Antibody variants against a charged and oily site on holo-[acyl-carrier-protein] synthase

This site on bacterial holo-[acyl-carrier-protein] synthase mixes positively charged lysines and arginines with hydrophobic side chains, spread over helices and loops. Covering hydrophobic surface is generally favorable, but stripping water from a charge is costly, and an antibody Fv must reconcile the two. All structures and binding outcomes here are computed rather than measured.

Target sequence: MIFGIGVDIVKISRIKNMKSCDKFAKKILSDKELSNFNELDENSKISYLSKQFAAKEAFSKAFGTGISGDVRLKEIRILRNENGKPYMHAGKVLKKHMDNLGIREAHVSLSDEDNYVIAYALLER

Starting Fv: VH: EVQLVESGGGLVQPGGSLKLSCAASGFTFSDYGMNWVRQAPGKGLEWVARINSKSNNYDTYYADSVKDRFTISRDDSKNTAYLQMNNLKTEDTAVYYCARSYDSDDYDLPYWGQGTLVTVSS VL: QTVVTQEPSLTVSPGGTVTLTCGSSTGAIDVFDYVNWVQQKPGQAPRGLIGSDFGRFSGTPARFSGSLLGGKAALTLSGVQPEDEAEYYCLLELANGAVFGGGTKLTVL

The two are predicted to dock like this:
Amino acid sequence: MIFGIGVDIVKISRIKNMKSCDKFAKKILSDKELSNFNELDENSKISYLSKQFAAKEAFSKAFGTGISGDVRLKEIRILRNENGKPYMHAGKVLKKHMDNLGIREAHVSLSDEDNYVIAYALLER
Amino acid sequence: EVQLVESGGGLVQPGGSLKLSCAASGFTFSDYGMNWVRQAPGKGLEWVARINSKSNNYDTYYADSVKDRFTISRDDSKNTAYLQMNNLKTEDTAVYYCARSYDSDDYDLPYWGQGTLVTVSS
Amino acid sequence: QTVVTQEPSLTVSPGGTVTLTCGSSTGAIDVFDYVNWVQQKPGQAPRGLIGSDFGRFSGTPARFSGSLLGGKAALTLSGVQPEDEAEYYCLLELANGAVFGGGTKLTVL
Repeated sequence: MIFGIGVDIVKISRIKNMKSCDKFAKKILSDKELSNFNELDENSKISYLSKQFAAKEAFSKAFGTGISGDVRLKEIRILRNENGKPYMHAGKVLKKHMDNLGIREAHVSLSDEDNYVIAYALLER
Repeated sequence: EVQLVESGGGLVQPGGSLKLSCAASGFTFSDYGMNWVRQAPGKGLEWVARINSKSNNYDTYYADSVKDRFTISRDDSKNTAYLQMNNLKTEDTAVYYCARSYDSDDYDLPYWGQGTLVTVSS
Repeated sequence: QTVVTQEPSLTVSPGGTVTLTCGSSTGAIDVFDYVNWVQQKPGQAPRGLIGSDFGRFSGTPARFSGSLLGGKAALTLSGVQPEDEAEYYCLLELANGAVFGGGTKLTVL
């Protein structure tokens, strides 16, 4: 049963034109995501960060609360399997919150073009 | 344990100068930004200056109220940050705190010293 | 010249919940803005509570949480304790510096 859905669209130039995308990455990325980010070249960093931000925002909307104490951007971790498919891995605090709400599954899909990233998030009970 | 100890406060006449020190221990000093924050008697907090760590070129930033009169600096070999205050005014009377940034170049301030009092009076 | 505005004072009963806000004169605060929270108990030096990533610093009790609320940064205390009686400041990063809010005096009655 669907608990919630969220969609977010991110204009890539918003990330590209930051004073420091590295500083923003430290704010929103978990340690694992930040490690992956730091290994990328500069153009790939902007694309990666845009995708991570869009996906994290989509999930915050799917929870229905936005960013809050239990639903934080670092706790919404967007990882890739060996085939490059994105999936959400909840941090410890977020996982406890999901268990309390009866949420058992999370799904994410990303699409991008030169100027935009769109992310779709779905939470199931 | 992170510790920050301010010193060098005291009584000074208007137009005078004073240099504050912030001795740090319990962490790798050269990895973190350092800040000065002041609090006038009975008033709120006012950010004064920041100096970035070596990895961010020791860049400096100042509040408009102290720009051109105050200079923040650091000596990583001594684990010490400094605030040189020139042309002091009565409105500079405050307790001066040093505070460590969370990272090299930010204004997140997890750790603070106990403060040193600067009184500017004739 | 950016002005950061906080409630001058708030009162909460022990065990109650209170939310402090931090607003900017230049516009709504969102995830692209950097705000952190500082506590100062009477007669003591300040200490950091919540970072700009909404995370608690080491030693910050779990009853403190950071968030965004209605275009403002927010600090929520759930299950307030008598020792939470203090002044609370937000610090907003600017392009070339930072500015503290005026502070909120929290009274626990």

Numbering is sequential along each chain. Each step modifies the incumbent, the best design so far, beginning with an Fv that cannot be placed reliably on the target.

Step 1. With leucine in place of light-chain Val35 and aspartate in place of light-chain Ala95, the predicted change in binding is a large increase. A defined pose emerges, in which light-chain Asp95, in CDR-L3, has a backbone hydrogen bond with target Lys19. An acid plausibly suits this positive neighborhood. Light-chain Leu35 makes no lasting contact but might shape CDR-L1, so neither substitution can take sole credit. Both are carried forward.

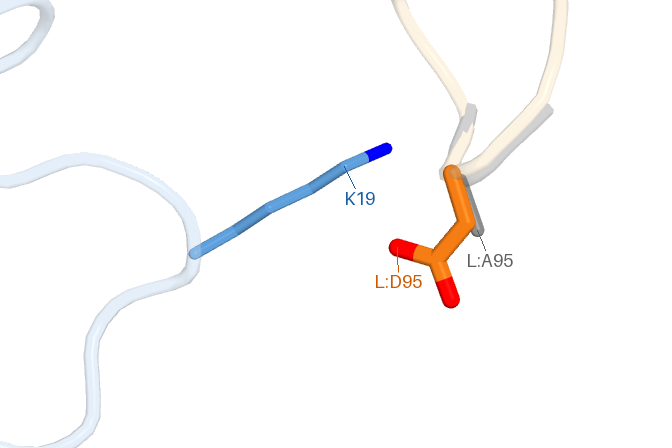
Aspartate (orange) in place of light-chain Ala95 (gray), with target Lys19 (blue). Each close-up shows one of several predicted models, with close polar atoms joined by dashes; the text goes by what most predictions agree on, which may be fewer bonds.

Step 2. Our model suggests that aspartate in place of light-chain Tyr34, with glutamine in place of light-chain Asp95, greatly hinders recognition. The tyrosine lies against target Lys23 and Lys27 and hydrogen-bonds to the backbone of target Phe24, whereas the variant has no dependable pose. Losing the ring, the acid near target Lys19, or both could be responsible.

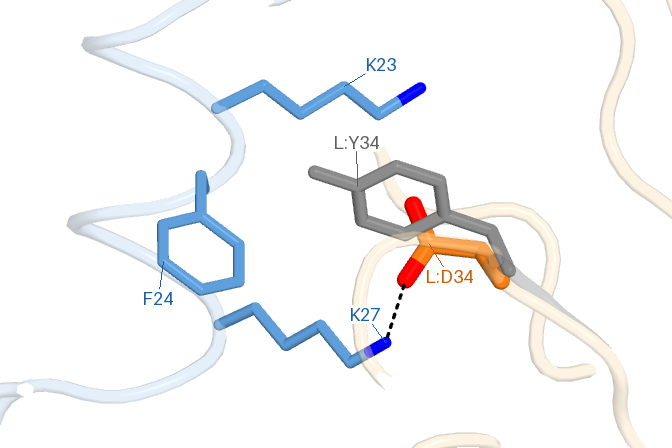
Aspartate in place of light-chain Tyr34, with target Lys23, Phe24 and Lys27.

Step 3. With glutamate in place of light-chain Asp30 and tryptophan in place of light-chain Phe32, predicted engagement fades. Tryptophan keeps the phenylalanine's target partners, Arg14, Met18, Phe24 and Phe53, but the longer acid loses the salt bridge to Arg14. Target Lys27 trades its backbone hydrogen bonds with light-chain Val31 and Asp33 for other partners, including heavy-chain Asp106 and Asp108. The larger side chains may be displacing CDR-L1.

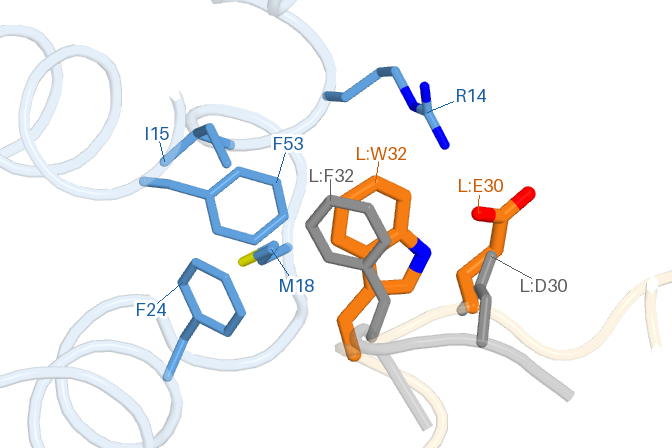
Tryptophan and glutamate in place of light-chain Phe32 and Asp30, with target Arg14, Ile15, Met18, Phe24 and Phe53.

Step 4. Leucine in place of heavy-chain Tyr102 has essentially no expected effect on affinity. Neither side chain holds a contact with the target, which may explain this CDR-H3 position's tolerance. Elsewhere, heavy-chain Asp105 loses its salt bridge to target Lys26, and heavy-chain Arg50 nears the like-charged target Lys23, without evident net cost. The incumbent stays.

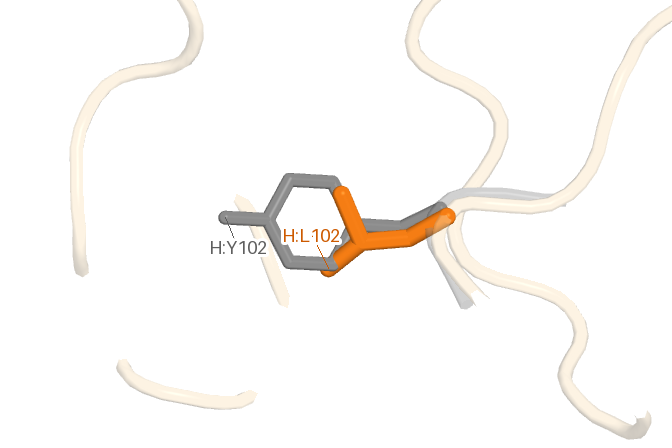
Leucine in place of heavy-chain Tyr102, with no target residue near enough to draw.

Step 5. Built from the incumbent, the variant with alanine in place of heavy-chain Asp105 is predicted to bind neither more strongly nor more weakly. It gives up packing against target Lys23 and the salt bridge to target Lys26, but keeps a backbone hydrogen bond to Lys23. Perhaps that bridge only just repays the cost of dehydrating its charges. The aspartate is retained.

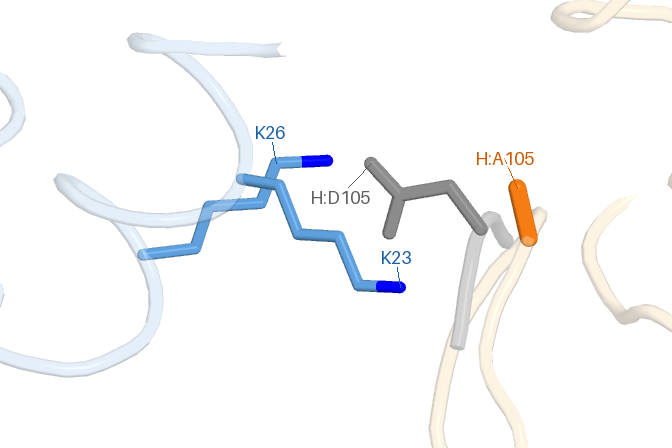
Alanine in place of heavy-chain Asp105, with target Lys23 and Lys26.

Step 6. For serine in place of heavy-chain Asp106, computed binding increases. Both residues merely graze target Lys23, so the contacts do not explain the gain. One possibility is less repulsion within the acid-rich CDR-H3. This variant becomes the incumbent.

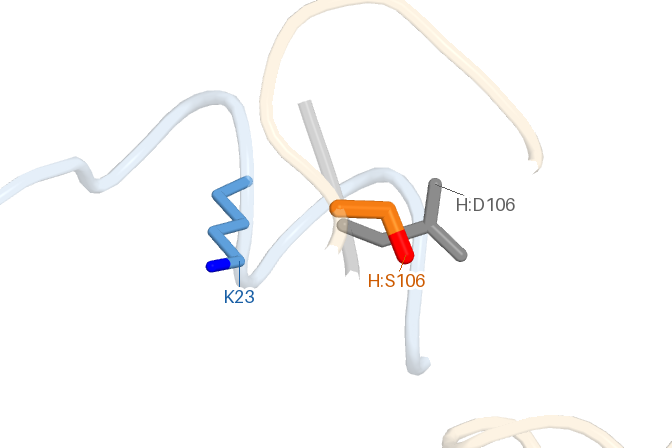
Serine in place of heavy-chain Asp106, with target Lys23.

Step 7. Our model suggests that glycine in place of heavy-chain Ser106 hinders recognition. Contact with target Lys23 stays marginal, but neighboring heavy-chain Asp105 loses both its packing and its backbone hydrogen bond with that lysine. Glycine allows more backbone freedom than serine or aspartate and may loosen the loop.

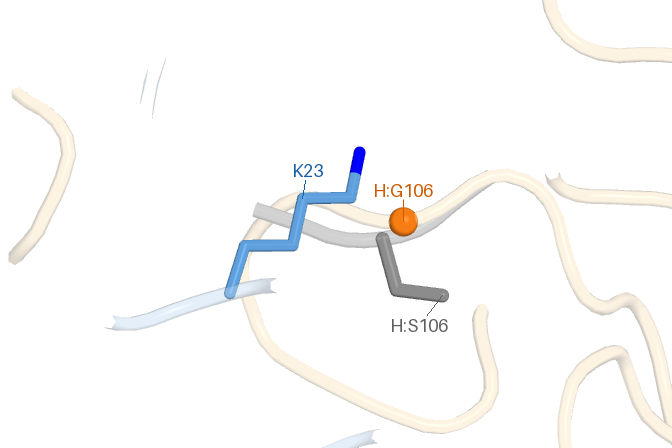
Glycine in place of heavy-chain Ser106, with target Lys23.

Step 8. With leucine in place of light-chain Val31 and aspartate in place of light-chain Tyr34, modelled engagement fades sharply. In the incumbent, the valine rests on target Phe53 and Ile67, and the tyrosine on target Lys23 and Lys27. The variant cannot be placed reliably. Aspartate at light-chain position 34 is shared with step 2, which casts suspicion on it, although leucine could also crowd its neighbors.

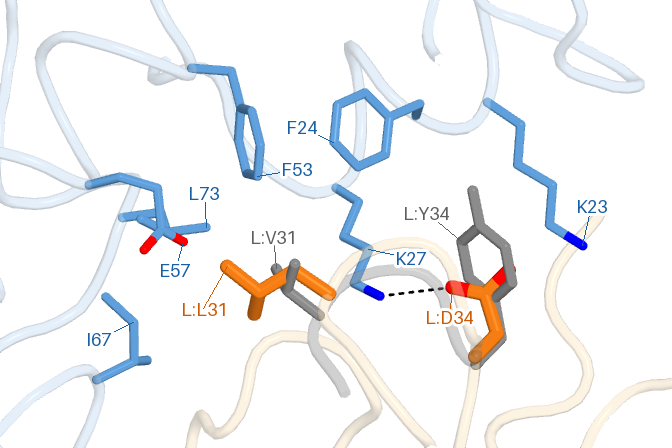
Leucine and aspartate in place of light-chain Val31 and Tyr34, with target residues including Lys23, Lys27, Phe53 and Ile67.

Step 9. The expected effect on affinity of glycine in place of light-chain Asp33 is detrimental. The backbone hydrogen bond to target Lys27 survives, so the contacts offer no explanation. Added flexibility between the two aromatic residues of CDR-L1 is a plausible cause.

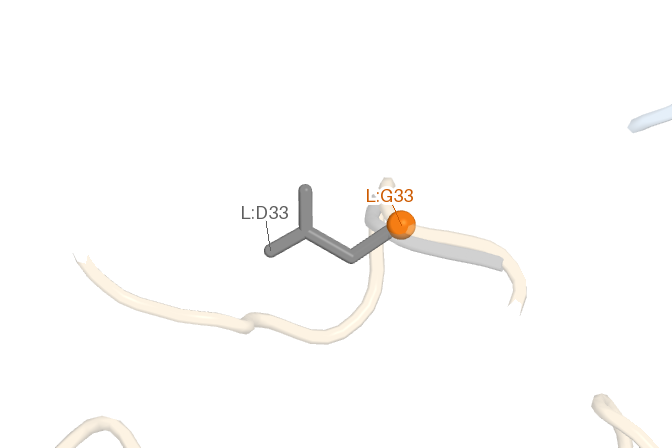
Glycine in place of light-chain Asp33, with no target residue near enough to draw.

Step 10. Given serine in place of heavy-chain Asp103 and glutamate in place of light-chain Tyr34, the Fv is predicted to be a far weaker binder. No trustworthy pose remains. The original aspartate only brushes target Lys26, so losing the tyrosine's packing on target Lys23 and Lys27 seems the likelier cause. Lysine has a long hydrocarbon stem, which a ring can cover better than an acid can.

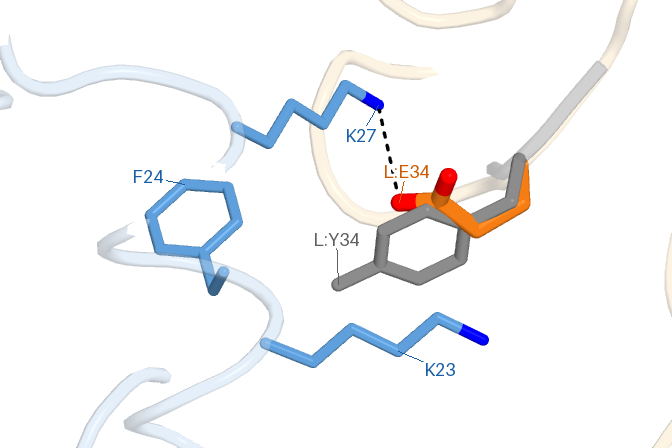
Glutamate in place of light-chain Tyr34, with target Lys23, Phe24 and Lys27.

Step 11. For leucine in place of light-chain Phe32 and asparagine in place of light-chain Asp53, the predicted change in binding is a large decrease. The pose becomes uncertain. Leucine offers less surface to the patch around target Met18, Phe24 and Phe53, while asparagine lacks the charge behind CDR-L2's salt bridge to target Lys74. Either loss could matter.

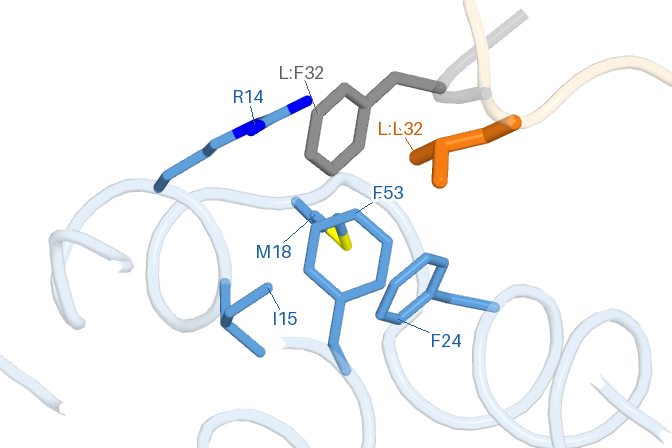
Leucine in place of light-chain Phe32, with target Arg14, Ile15, Met18, Phe24 and Phe53.

Step 12. Our model suggests that lysine in place of light-chain Phe32 severely hinders recognition. Lysine still reaches target Met18 and Phe24 but loses Arg14 and Phe53, and light-chain Phe54 comes away from target Arg72. This single substitution shows that position 32 matters in its own right. A flexible cation probably fits poorly on a hydrophobic patch bordered by arginine.

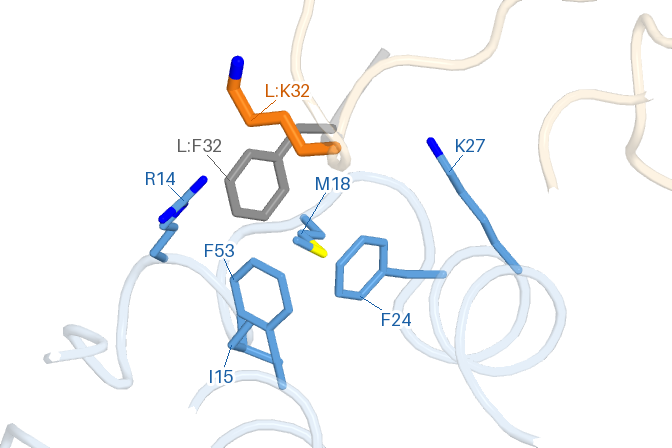
Lysine in place of light-chain Phe32, with target residues including Arg14, Met18, Phe24 and Phe53.

Step 13. With tryptophan in place of heavy-chain Asp103, predicted engagement remains steady. Both side chains only skim target Lys26. Tolerance of so different a residue suggests a roomy position at the interface's edge. The incumbent is unchanged.

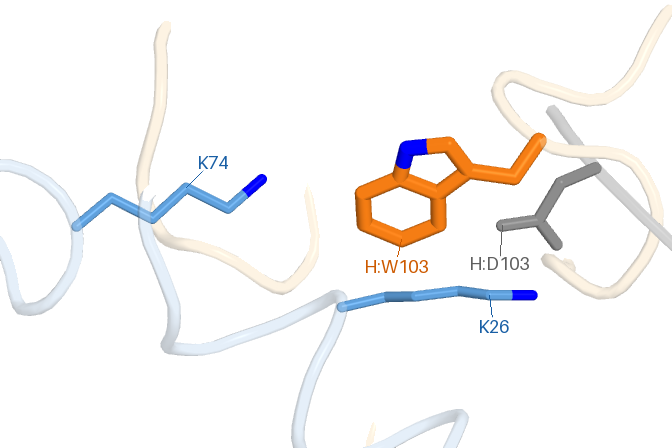
Tryptophan in place of heavy-chain Asp103, with target Lys26 and Lys74.

Step 14. The expected effect on affinity of tryptophan in place of heavy-chain Asp103, plus glutamate in place of light-chain Phe54, is strongly detrimental. The incumbent's phenylalanine lies against target Ile67 and Arg72, while the variant finds no convincing pose. Because the tryptophan alone is neutral, glutamate is the probable cause. Its attraction to arginine apparently cannot replace the ring's packing.

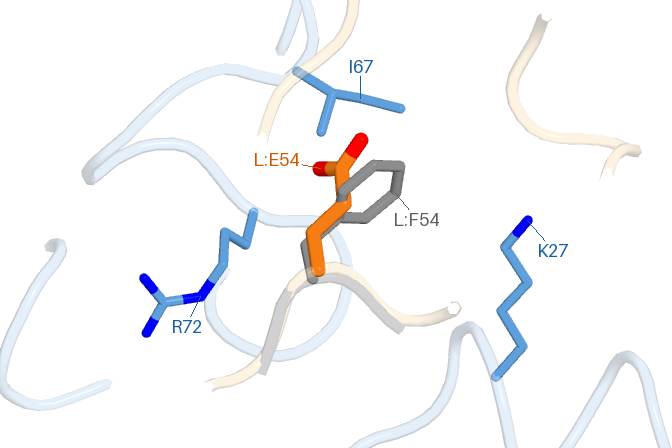
Glutamate in place of light-chain Phe54, overlaid on the incumbent's pose, with target Lys27, Ile67 and Arg72.

Step 15. The variant with glutamine in place of heavy-chain Asp103 and tryptophan in place of light-chain Phe32 is predicted to bind far more weakly than the incumbent. Its placement is unresolved. The heavy-chain position tolerates change in step 13, so suspicion falls on the bulkier ring at the patch around target Phe24. Still, that tryptophan keeps a pose in step 3, so context seems to matter.

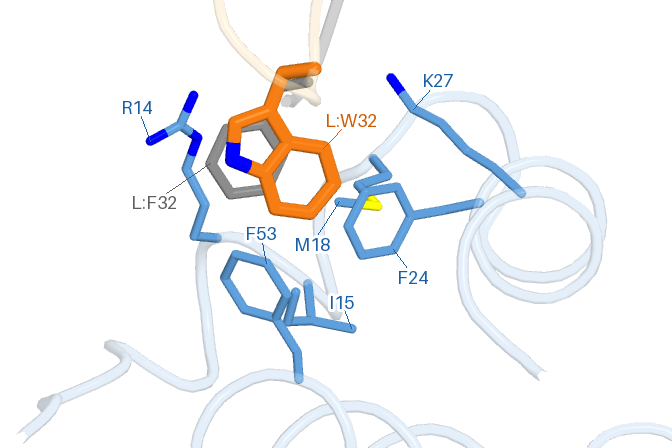
Tryptophan in place of light-chain Phe32, overlaid on the incumbent's pose, with target residues including Arg14, Met18, Phe24 and Phe53.

Step 16. With aspartate in place of heavy-chain Tyr102 and tryptophan in place of heavy-chain Tyr107, computed binding increases. Neither tyrosine nor the new aspartate has a persistent target contact, and the tryptophan just reaches target Lys23. That explains little, though long-range attraction or altered loop shape might contribute. Both substitutions enter the incumbent.

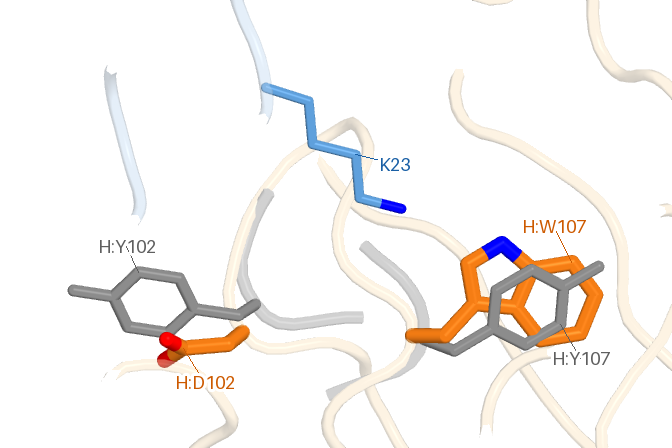
Tryptophan and aspartate in place of heavy-chain Tyr107 and Tyr102, with target Lys23.

Step 17. Our model suggests that glutamate in place of light-chain Asp30, with tyrosine in place of light-chain Phe32, greatly hinders recognition. Tyrosine keeps the ring's packing partners and adds a hydrogen bond to target Arg14, while glutamate loses the aspartate's faint contacts. Target Lys27 again abandons its backbone hydrogen bonds with light-chain Val31 and Asp33, now for heavy-chain Ser106 and Asp108, and light-chain Asp53 loses its salt bridge to target Lys74. The new bonds apparently cannot compensate for a disturbed light-chain fit.

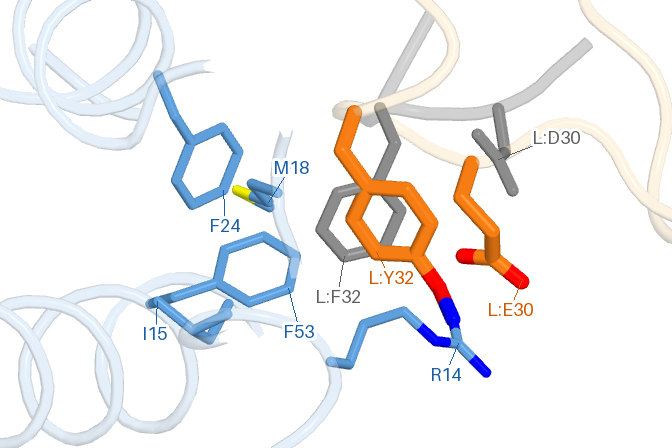
Tyrosine and glutamate in place of light-chain Phe32 and Asp30, with target Arg14, Ile15, Met18, Phe24 and Phe53.

The best design overall comes from step 16 and carries light-chain Leu35 and Asp95 with heavy-chain Asp102, Ser106 and Trp107. It has a confidently modelled interface and is predicted to bind far better than the start.

Final Fv: VH: EVQLVESGGGLVQPGGSLKLSCAASGFTFSDYGMNWVRQAPGKGLEWVARINSKSNNYDTYYADSVKDRFTISRDDSKNTAYLQMNNLKTEDTAVYYCARSDDSDSWDLPYWGQGTLVTVSS VL: QTVVTQEPSLTVSPGGTVTLTCGSSTGAIDVFDYLNWVQQKPGQAPRGLIGSDFGRFSGTPARFSGSLLGGKAALTLSGVQPEDEAEYYCLLELDNGAVFGGGTKLTVL

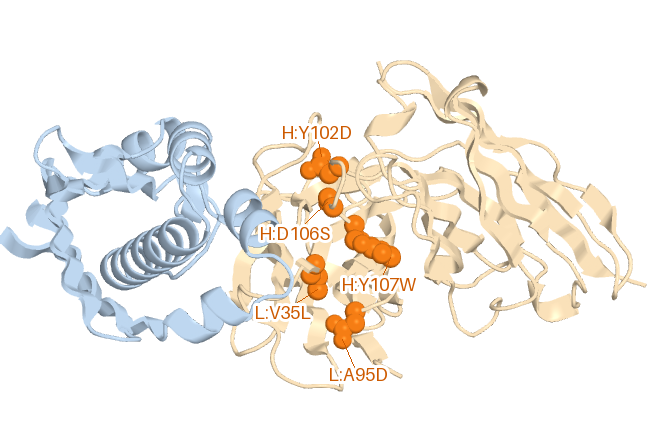
The final complex, with the target pale blue, the Fv pale orange and side chains that differ from the start as orange spheres.

The predictions favor an interface carried by light-chain packing. Phe32 has the most direct support, covering target Arg14, Met18, Phe24 and Phe53. Light-chain Phe54 supplies a ring for target Ile67 and Arg72, and light-chain Tyr34 one for target Lys23 and Lys27. Light-chain Val31 adds a small hydrophobic contact, though it and Tyr34 are changed only in paired substitutions.

Around this core, the favored design pairs acids with lysines: light-chain Asp53, Glu93 and Asp95 meet target Lys74, Lys23 and Lys19, respectively. Heavy-chain Asp103 and Asp105 meet target Lys26, but each appears replaceable, and serine is preferred at heavy-chain position 106.

The predictions argue against trading the light-chain contact rings for charges, resizing light-chain Phe32, or putting glycine at light-chain position 33 or heavy-chain position 106. They also disfavor variants that draw target Lys27 away from its backbone hydrogen bonds with CDR-L1.